Client: The target is the ribosome-associated translation inhibitor RaiA from a Chitinophagaceae bacterium.

Target sequence: MMQINIQSPGIKLNQKLNGFVQEKVEKLFNYYSELISIDITLRVSNSETKENKICEIRLVIPGNDILASAQCKTFEEGVLSVVEIIKVRLKRKKSKIIGTRNDFSPKHLPN

Starting binder: SDEEMLEEVRKILKRMLEEMKKAGIPPIDAYEALPRFVGKLALKMGYSDEQLEKMMKVAKEVFDKFTS

A model of the two together, with the target as the first chain:
Amino acid sequence: MMQINIQSPGIKLNQKLNGFVQEKVEKLFNYYSELISIDITLRVSNSETKENKICEIRLVIPGNDILASAQCKTFEEGVLSVVEIIKVRLKRKKSKIIGTRNDFSPKHLPN
Amino acid sequence: SDEEMLEEVRKILKRMLEEMKKAGIPPIDAYEALPRFVGKLALKMGYSDEQLEKMMKVAKEVFDKFTS
């Protein structure tokens, strides 16, 4: 059962954008079999710049959720960027043997 | 430094966009390749989550300038 929840507070989510988001995020269920649901928030920030479209995606999984966001000129760009960030995090979670920077023993820094 | 790494990434992404434009790839479809490349590079090189997000911002900036 795939559960994808798209929220767009303060803006109207047209059918084309909704379909684009659905298409790009539904494939994430193929990357992680224990994925429970995907929560997407599309909003416009208070920024006066053209780069004021925020895309936040939260993956609900057993254990800790994975959350990533981006702020772009368009929601489409944001969705594409965040999806790729999430794929990296999911692949790292599946492959705990490949800890290329701090595998096995990340010690506390001395005082 | 992160700044040096990000400048190298910027150069590579600009070249990628130029090649895709020569191939006639529509702008949003060309943009899709940039974050995908960044993600693969971060996995291969073991960049941190923070570095990955900075690289994604560079991809956004490169694309925005290319299409302006």
């Amino acid at each position: 059962m795939m559960q994808i929840n798209i929220q767009s507070p303060g803006i109207k989510l047209n059918q084309k954008l909704n379909g684009f988001v659905q298409e790009k995020v539904e494939k994430l269920f193929n990357y992680y079999s224990e994925l429970i649901s995907i929560d997407i928030t599309l909003r416009v920030s208070n920024s006066e710049t053209k780069e004021n479209k925020i895309c936040e995606i939260r993956l609900v999984i057993p254990g800790n959720d994975i959350l990533a966001s981006a702020q772009c000129k368009t929601f489409e760009e944001g969705v594409l960027s965040v999806v790729e960030i999430i794929k990296v995090r999911l692949k790292r979670k599946k492959s705990k043997i490949i800890g290329t920077r701090n595998d096995f023993s990340p010690k506390h820094l001395p005082n | 430094s992160d700044e040096e790494m990000l400048e190298e990434v910027r150069k590579i992404l600009k070249r990628m966009l130029e090649e895709m434009k020569k191939a006639g790839i529509p702008p949003i479809d060309a943009y899709e390749a940039l974050p995908r490349f960044v993600g693969k590079l971060a996995l291969k090189m073991g960049y941190s989550d923070e570095q990955l997000e900075k690289m994604m911002k560079v991809a956004k900036e490169v694309f925005d300038k290319f299409t302006s």

Consultant: All structures and binding outcomes here are computational predictions, and none has been measured.

Client: What happens with Tyr31Phe and Arg36Lys, both in the binder's second helix?

Consultant: The mutant ranks about level with the starting design, which stays the current lead. Phe31 rests against the target's Glu77 and Leu80 as tyrosine did, and Lys36 keeps arginine's contact with target Glu84. Binder Lys60 gains a hydrogen bond to the target's Gln71 backbone, without evident benefit.

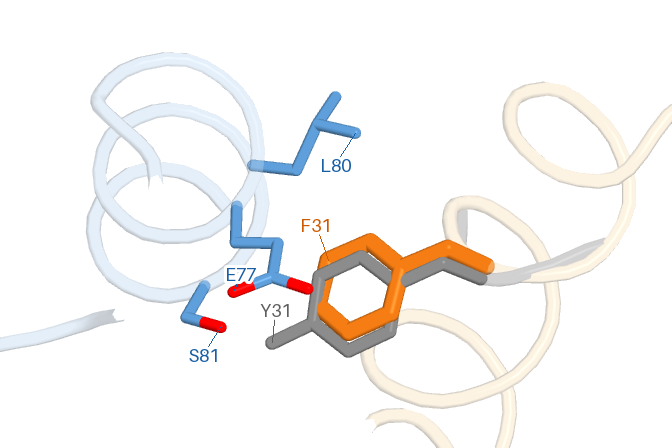
Tyr31Phe near target Glu77, Leu80 and Ser81, with the old side chain gray, the new one orange and target residues blue. These views use one predicted model apiece and draw its polar contacts as dashes; the text follows the consensus of the predictions, so the two can differ.

Client: And Ala42Leu with Leu43Gln, further along that helix?

Consultant: It is predicted to bind far worse, with no reliable placement on the target. Ala42 made a backbone hydrogen bond to target Arg92, while Leu43 lay against target Val88, Lys91 and Arg92. Polar glutamine may suit that patch of carbon atoms poorly, though the bulkier Leu42 could also contribute.

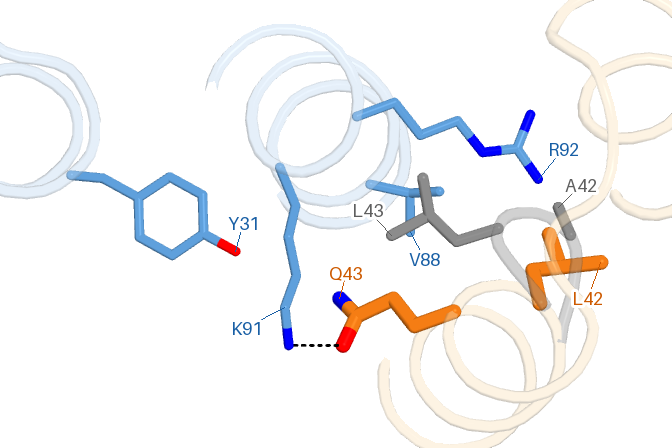
Leu43Gln and Ala42Leu with the target's Tyr31, Val88, Lys91 and Arg92.

Client: What about Gly39Pro and Leu43Asn, also in the second helix?

Consultant: The modelled interface deteriorates sharply. The binder sits differently: Asn43 only grazes target Leu109, and Pro39 lacks even glycine's faint contact with target Val88. Losing leucine is again a plausible cause, but proline may also distort the helix.

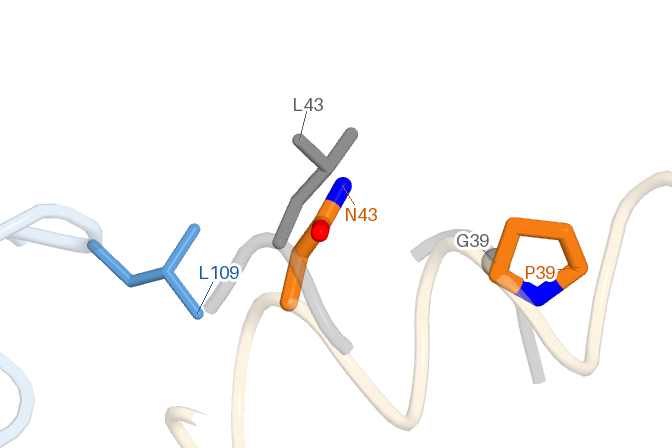
Leu43Asn and Gly39Pro with target Leu109, the old binder superimposed on the new pose.

Client: How does Arg36Lys fare with Met45Lys, at that helix's end?

Consultant: This mutant is predicted to bind better and becomes the current lead, carrying both substitutions forward. Lys36 still contacts target Glu84, while Lys45 gives up methionine's light touch on target Arg101. Binder Lys60 again bonds to the target's Gln71 backbone, but that also happened without improvement, so the contacts leave the gain unexplained.

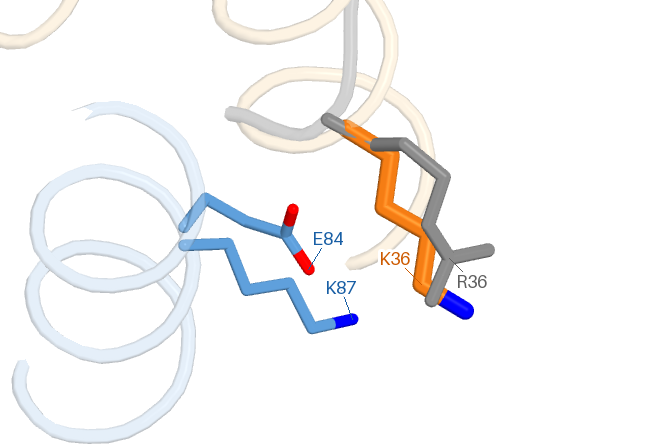
Arg36Lys beside target Glu84 and Lys87.

Client: What of Tyr31Phe with Lys60Ser, in the third helix?

Consultant: It ranks lower than the current lead. There, Tyr31 hydrogen-bonds to target Ser81, which phenylalanine cannot do without a hydroxyl. Lys60 forms a salt bridge with target Glu51, lies against Cys72 and bonds to Gln71, whereas short Ser60 only brushes target Cys72 and Glu77. Binder Lys57 takes over the salt bridge, but binder Ile28 leaves target Glu76 and Leu80.

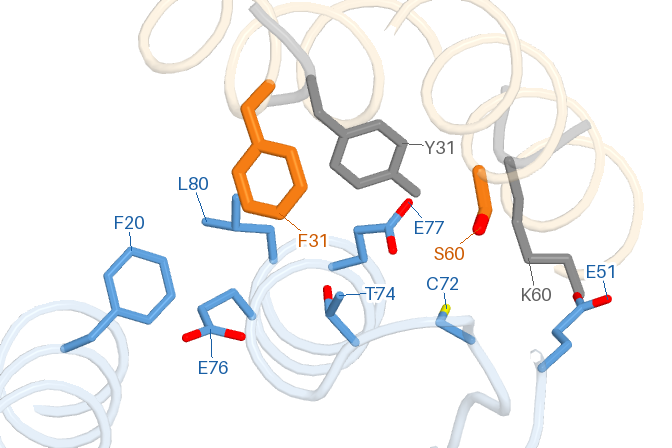
Tyr31Phe and Lys60Ser with target residues including Glu51, Cys72, Glu77 and Leu80.

Client: And Glu53Lys with Phe63Ser, both in the third helix?

Consultant: Predicted binding is much worse. Glu53 lightly touched target Arg89 and Phe63 rested on target Glu77; neither replacement holds a steady contact. Binder Ile28 and Tyr31 lose contacts too. Arginine may repel the new lysine, and serine cannot cover the surface a ring does.

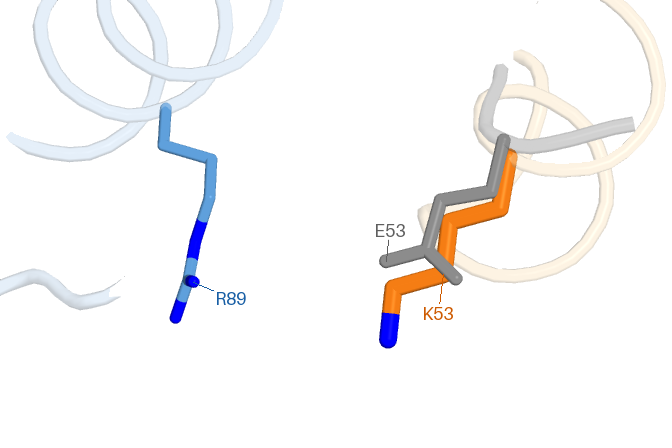
Glu53Lys near target Arg89.

Client: What do Pro35His, in the second helix, and Gly46Met, in the following loop, do?

Consultant: The modelled interface deteriorates. His35 keeps proline's contacts with target Ser81 and Glu84 but loses Leu80, while Met46, like glycine, only skims target Arg92. Binder Glu32 now sits near the like-charged target Glu84, and binder Tyr31, Lys60 and Phe63 lose interactions. Histidine may be too large here.

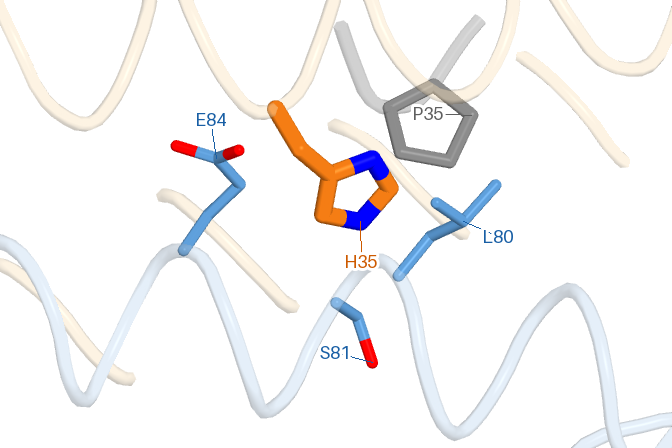
Pro35His against target Leu80, Ser81 and Glu84.

Client: How about Lys60Ser with Asp64Asn, one helical turn away?

Consultant: This pair ranks lower. Asn64 stays against target Lys73 and replaces aspartate's unfavorable closeness to target Glu51 and Glu77 with a hydrogen bond to Glu51. Ser60 bonds to Glu77 but gives up lysine's interactions, and binder Ile28 again disengages. Both Ser60 mutants fall behind, suggesting that the lysine matters.

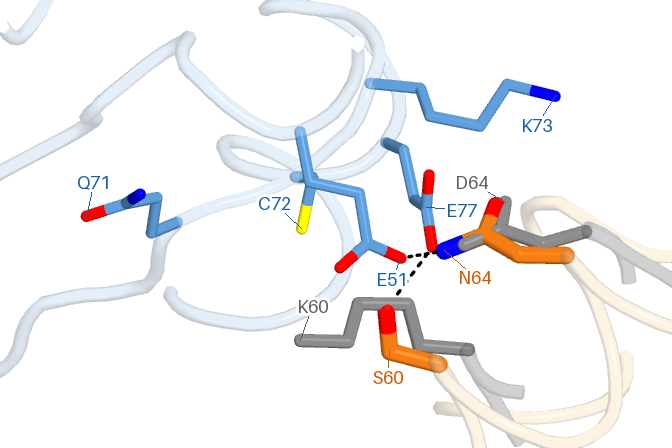
Lys60Ser and Asp64Asn among target Glu51, Gln71, Cys72, Lys73 and Glu77.

Client: And Lys60Glu with Phe63Leu, in the same stretch?

Consultant: The mutant is predicted to bind far worse, and its position on the target is uncertain. Glutamate would put a negative charge where lysine paired with target Glu51, and leucine removes the ring lying on target Glu77. Repulsion is a reasonable guess, but the two effects cannot be separated.

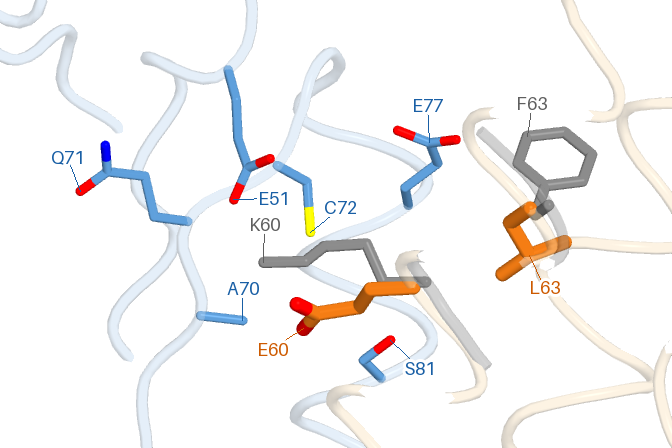
Lys60Glu and Phe63Leu near target Glu51, Cys72 and Glu77, overlaid on the earlier design's pose.

Client: What happens with Ile28Val and Lys36Met, in the second helix?

Consultant: It ranks far lower, without a dependable binding arrangement. Shorter valine may not reach target Glu76 and Leu80 as isoleucine did, and methionine removes a positive charge beside target Glu84.

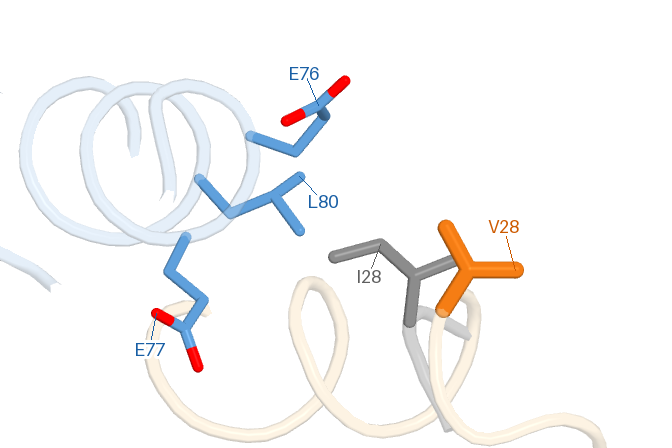
Ile28Val near target Glu76, Glu77 and Leu80, overlaid on the earlier design's pose.

Client: What about Asp64Leu with Ser68Tyr, at the binder's tail?

Consultant: Predicted binding is much worse, and no convincing complex emerges. Asp64 lay against target Lys73, while Ser68 had no stable partner. Leucine should relieve repulsion from target Glu51 and Glu77, but a hydrophobic side chain may be unwelcome among so many charges. The tyrosine's role is unknown.

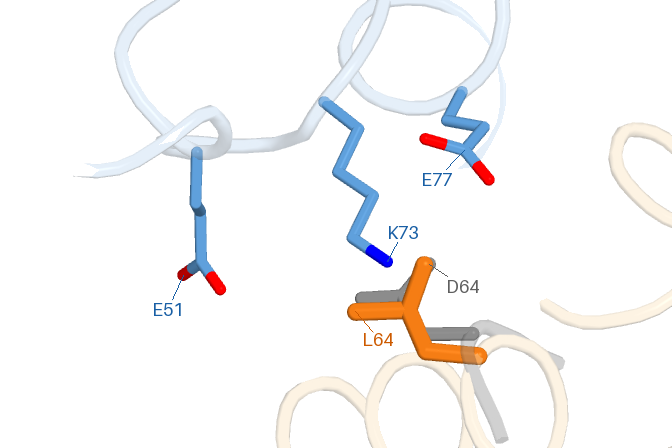
Asp64Leu near target Glu51, Lys73 and Glu77, overlaid on the earlier design's pose.

Client: And Ser48Tyr, in the loop before the third helix, with Ser68Asp?

Consultant: This mutant ranks far lower, with no trustworthy docking position. Ser48 only grazed target Arg92 and Ser68 made no lasting contact, so the contacts do not explain it. Serine just before a helix often caps it, a role tyrosine would fill poorly.

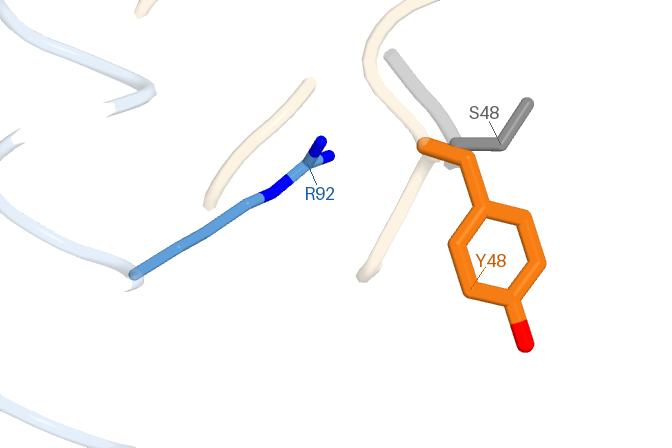
Ser48Tyr near target Arg92.

Client: How do Lys36Arg and Lys60Arg fare together?

Consultant: They are predicted to bind worse, despite keeping both charges. Arg36 still touches target Glu84 but lies near positive Lys87. Arg60 keeps target Cys72, yet trades Glu51 and Gln71 for packing on Glu77 and a hydrogen bond to Ser81. Binder Tyr31 loses its own Ser81 bond and Ile28 disengages, suggesting that side-chain shape matters alongside charge.

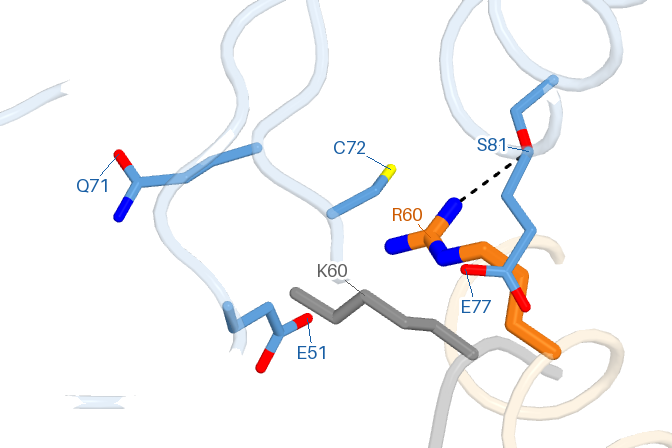
Lys60Arg among target Glu51, Gln71, Cys72, Glu77 and Ser81.

Client: What of Ile28Val with Ala42Glu, toward opposite ends of the second helix?

Consultant: The ranking drops steeply, and the binder cannot be placed with confidence. Glutamate might seem suited to target Arg92, but alanine bonded to it through the backbone, which needs no charge. Both Val28 mutants fare badly, casting suspicion on the shortened side chain without isolating it.

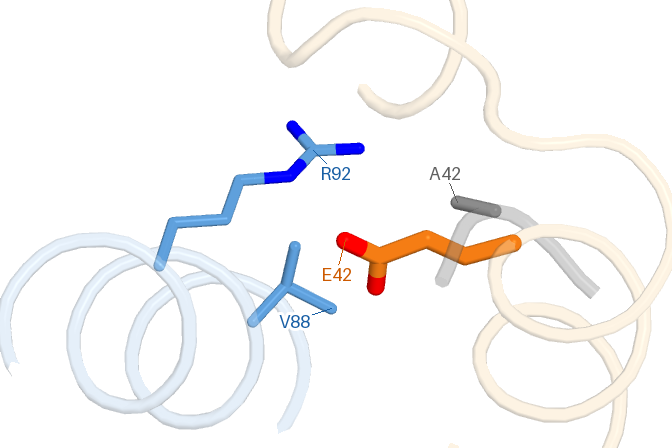
Ala42Glu near target Val88 and Arg92, overlaid on the earlier design's pose.

Client: And Pro35Ala in the second helix with Phe63Tyr in the third?

Consultant: The modelled interface improves, and this becomes the current lead with both substitutions kept. Of proline's target partners, Leu80, Ser81 and Glu84, Ala35 retains only Glu84. Tyr63 rests on target Glu77 as phenylalanine did. Binder Met56 shifts from target Glu84 to Ser81, and binder Asp49 gains packing and a salt bridge with target Arg89. Small, helix-friendly alanine may let the binder settle better, though tyrosine could equally be responsible.

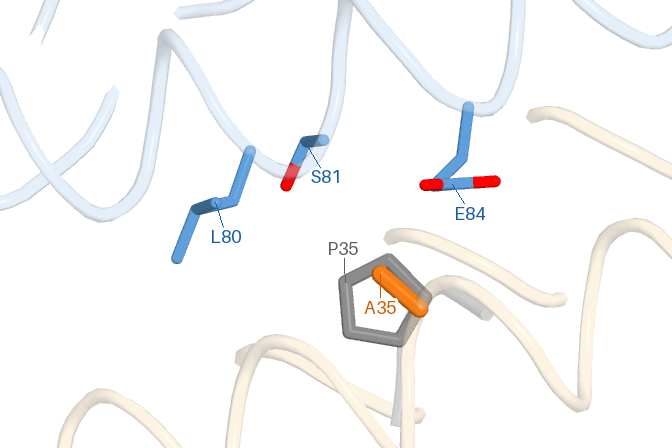
Pro35Ala beside target Leu80, Ser81 and Glu84.

Client: What do Ala42Trp and Tyr63Arg do in those same helices?

Consultant: The mutant ranks lower. Trp42 keeps the backbone bond to target Arg92 and spreads over Val88, Arg89 and Arg92, while Arg63 swaps ring packing for a salt bridge with target Glu77. However, binder Asp49 loses its salt bridge to Arg92, and binder Leu52 leaves Val88. Tryptophan may be displacing its neighbors, so added contacts need not mean a net gain.

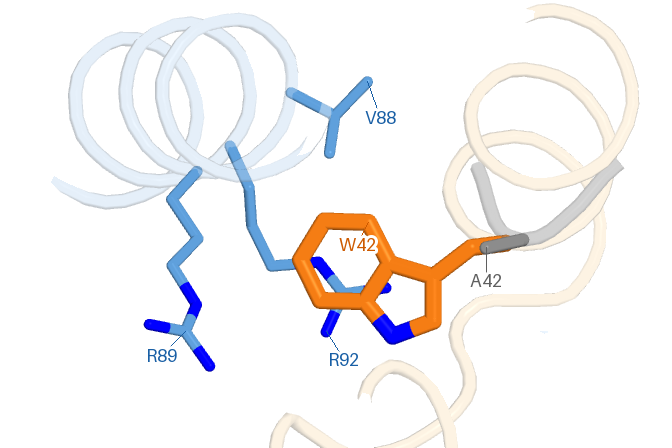
Ala42Trp against target Val88, Arg89 and Arg92.

Client: How about Tyr31Pro with Tyr63Met?

Consultant: It is predicted to bind far worse. Pro31 loses tyrosine's packing on target Leu80 and its hydrogen bond to Ser81, retaining just a trace of contact with Glu77. Met63 finds no steady partner, and binder Ile28 disengages. Removing both rings from Glu77 probably hurts, and proline may also disturb the helix.

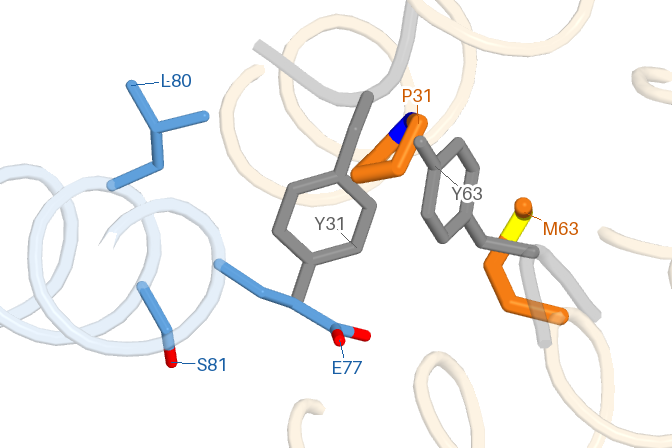
Tyr31Pro and Tyr63Met near target Glu77, Leu80 and Ser81.

Client: Which design comes out best overall?

Consultant: The one carrying Pro35Ala, Arg36Lys, Met45Lys and Phe63Tyr. It ranks far above the start, and its interface is predicted with confidence.

Final binder: SDEEMLEEVRKILKRMLEEMKKAGIPPIDAYEALAKFVGKLALKKGYSDEQLEKMMKVAKEVYDKFTS

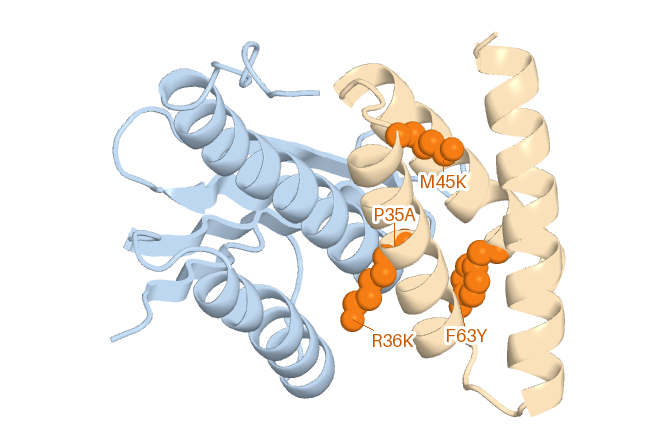
The final complex, with the target pale blue, the binder pale orange and side chains that differ from the start as orange spheres.

Client: So what does this target want from a binder?

Consultant: The predictions favor two helices lying along the target helix that runs through Glu76 to Arg92, though paired substitutions make individual preferences tentative. At one end, binder Ile28 covers target Glu76 and Leu80, and aromatic rings at binder positions 31 and 63 rest on Glu77, with Tyr31 also bonding to Ser81. Further along, hydrophobic binder Leu43, Leu52 and Met56 cover the patch around target Ile85 and Val88. Small alanines are favored at binder positions 35 and 42.

Around this core, the models favor complementary charges: binder Lys60 with target Glu51, binder Glu32 with target Lys24, binder Asp49 with target Arg89 and Arg92, and binder Lys36 beside target Glu84.

They argue against shortening binder Ile28, making position 43 polar, adding bulk at 35 or 42, removing the rings at 31 and 63, or introducing proline at 31 or 39. At binder position 60, they favor lysine over serine, glutamate and even arginine.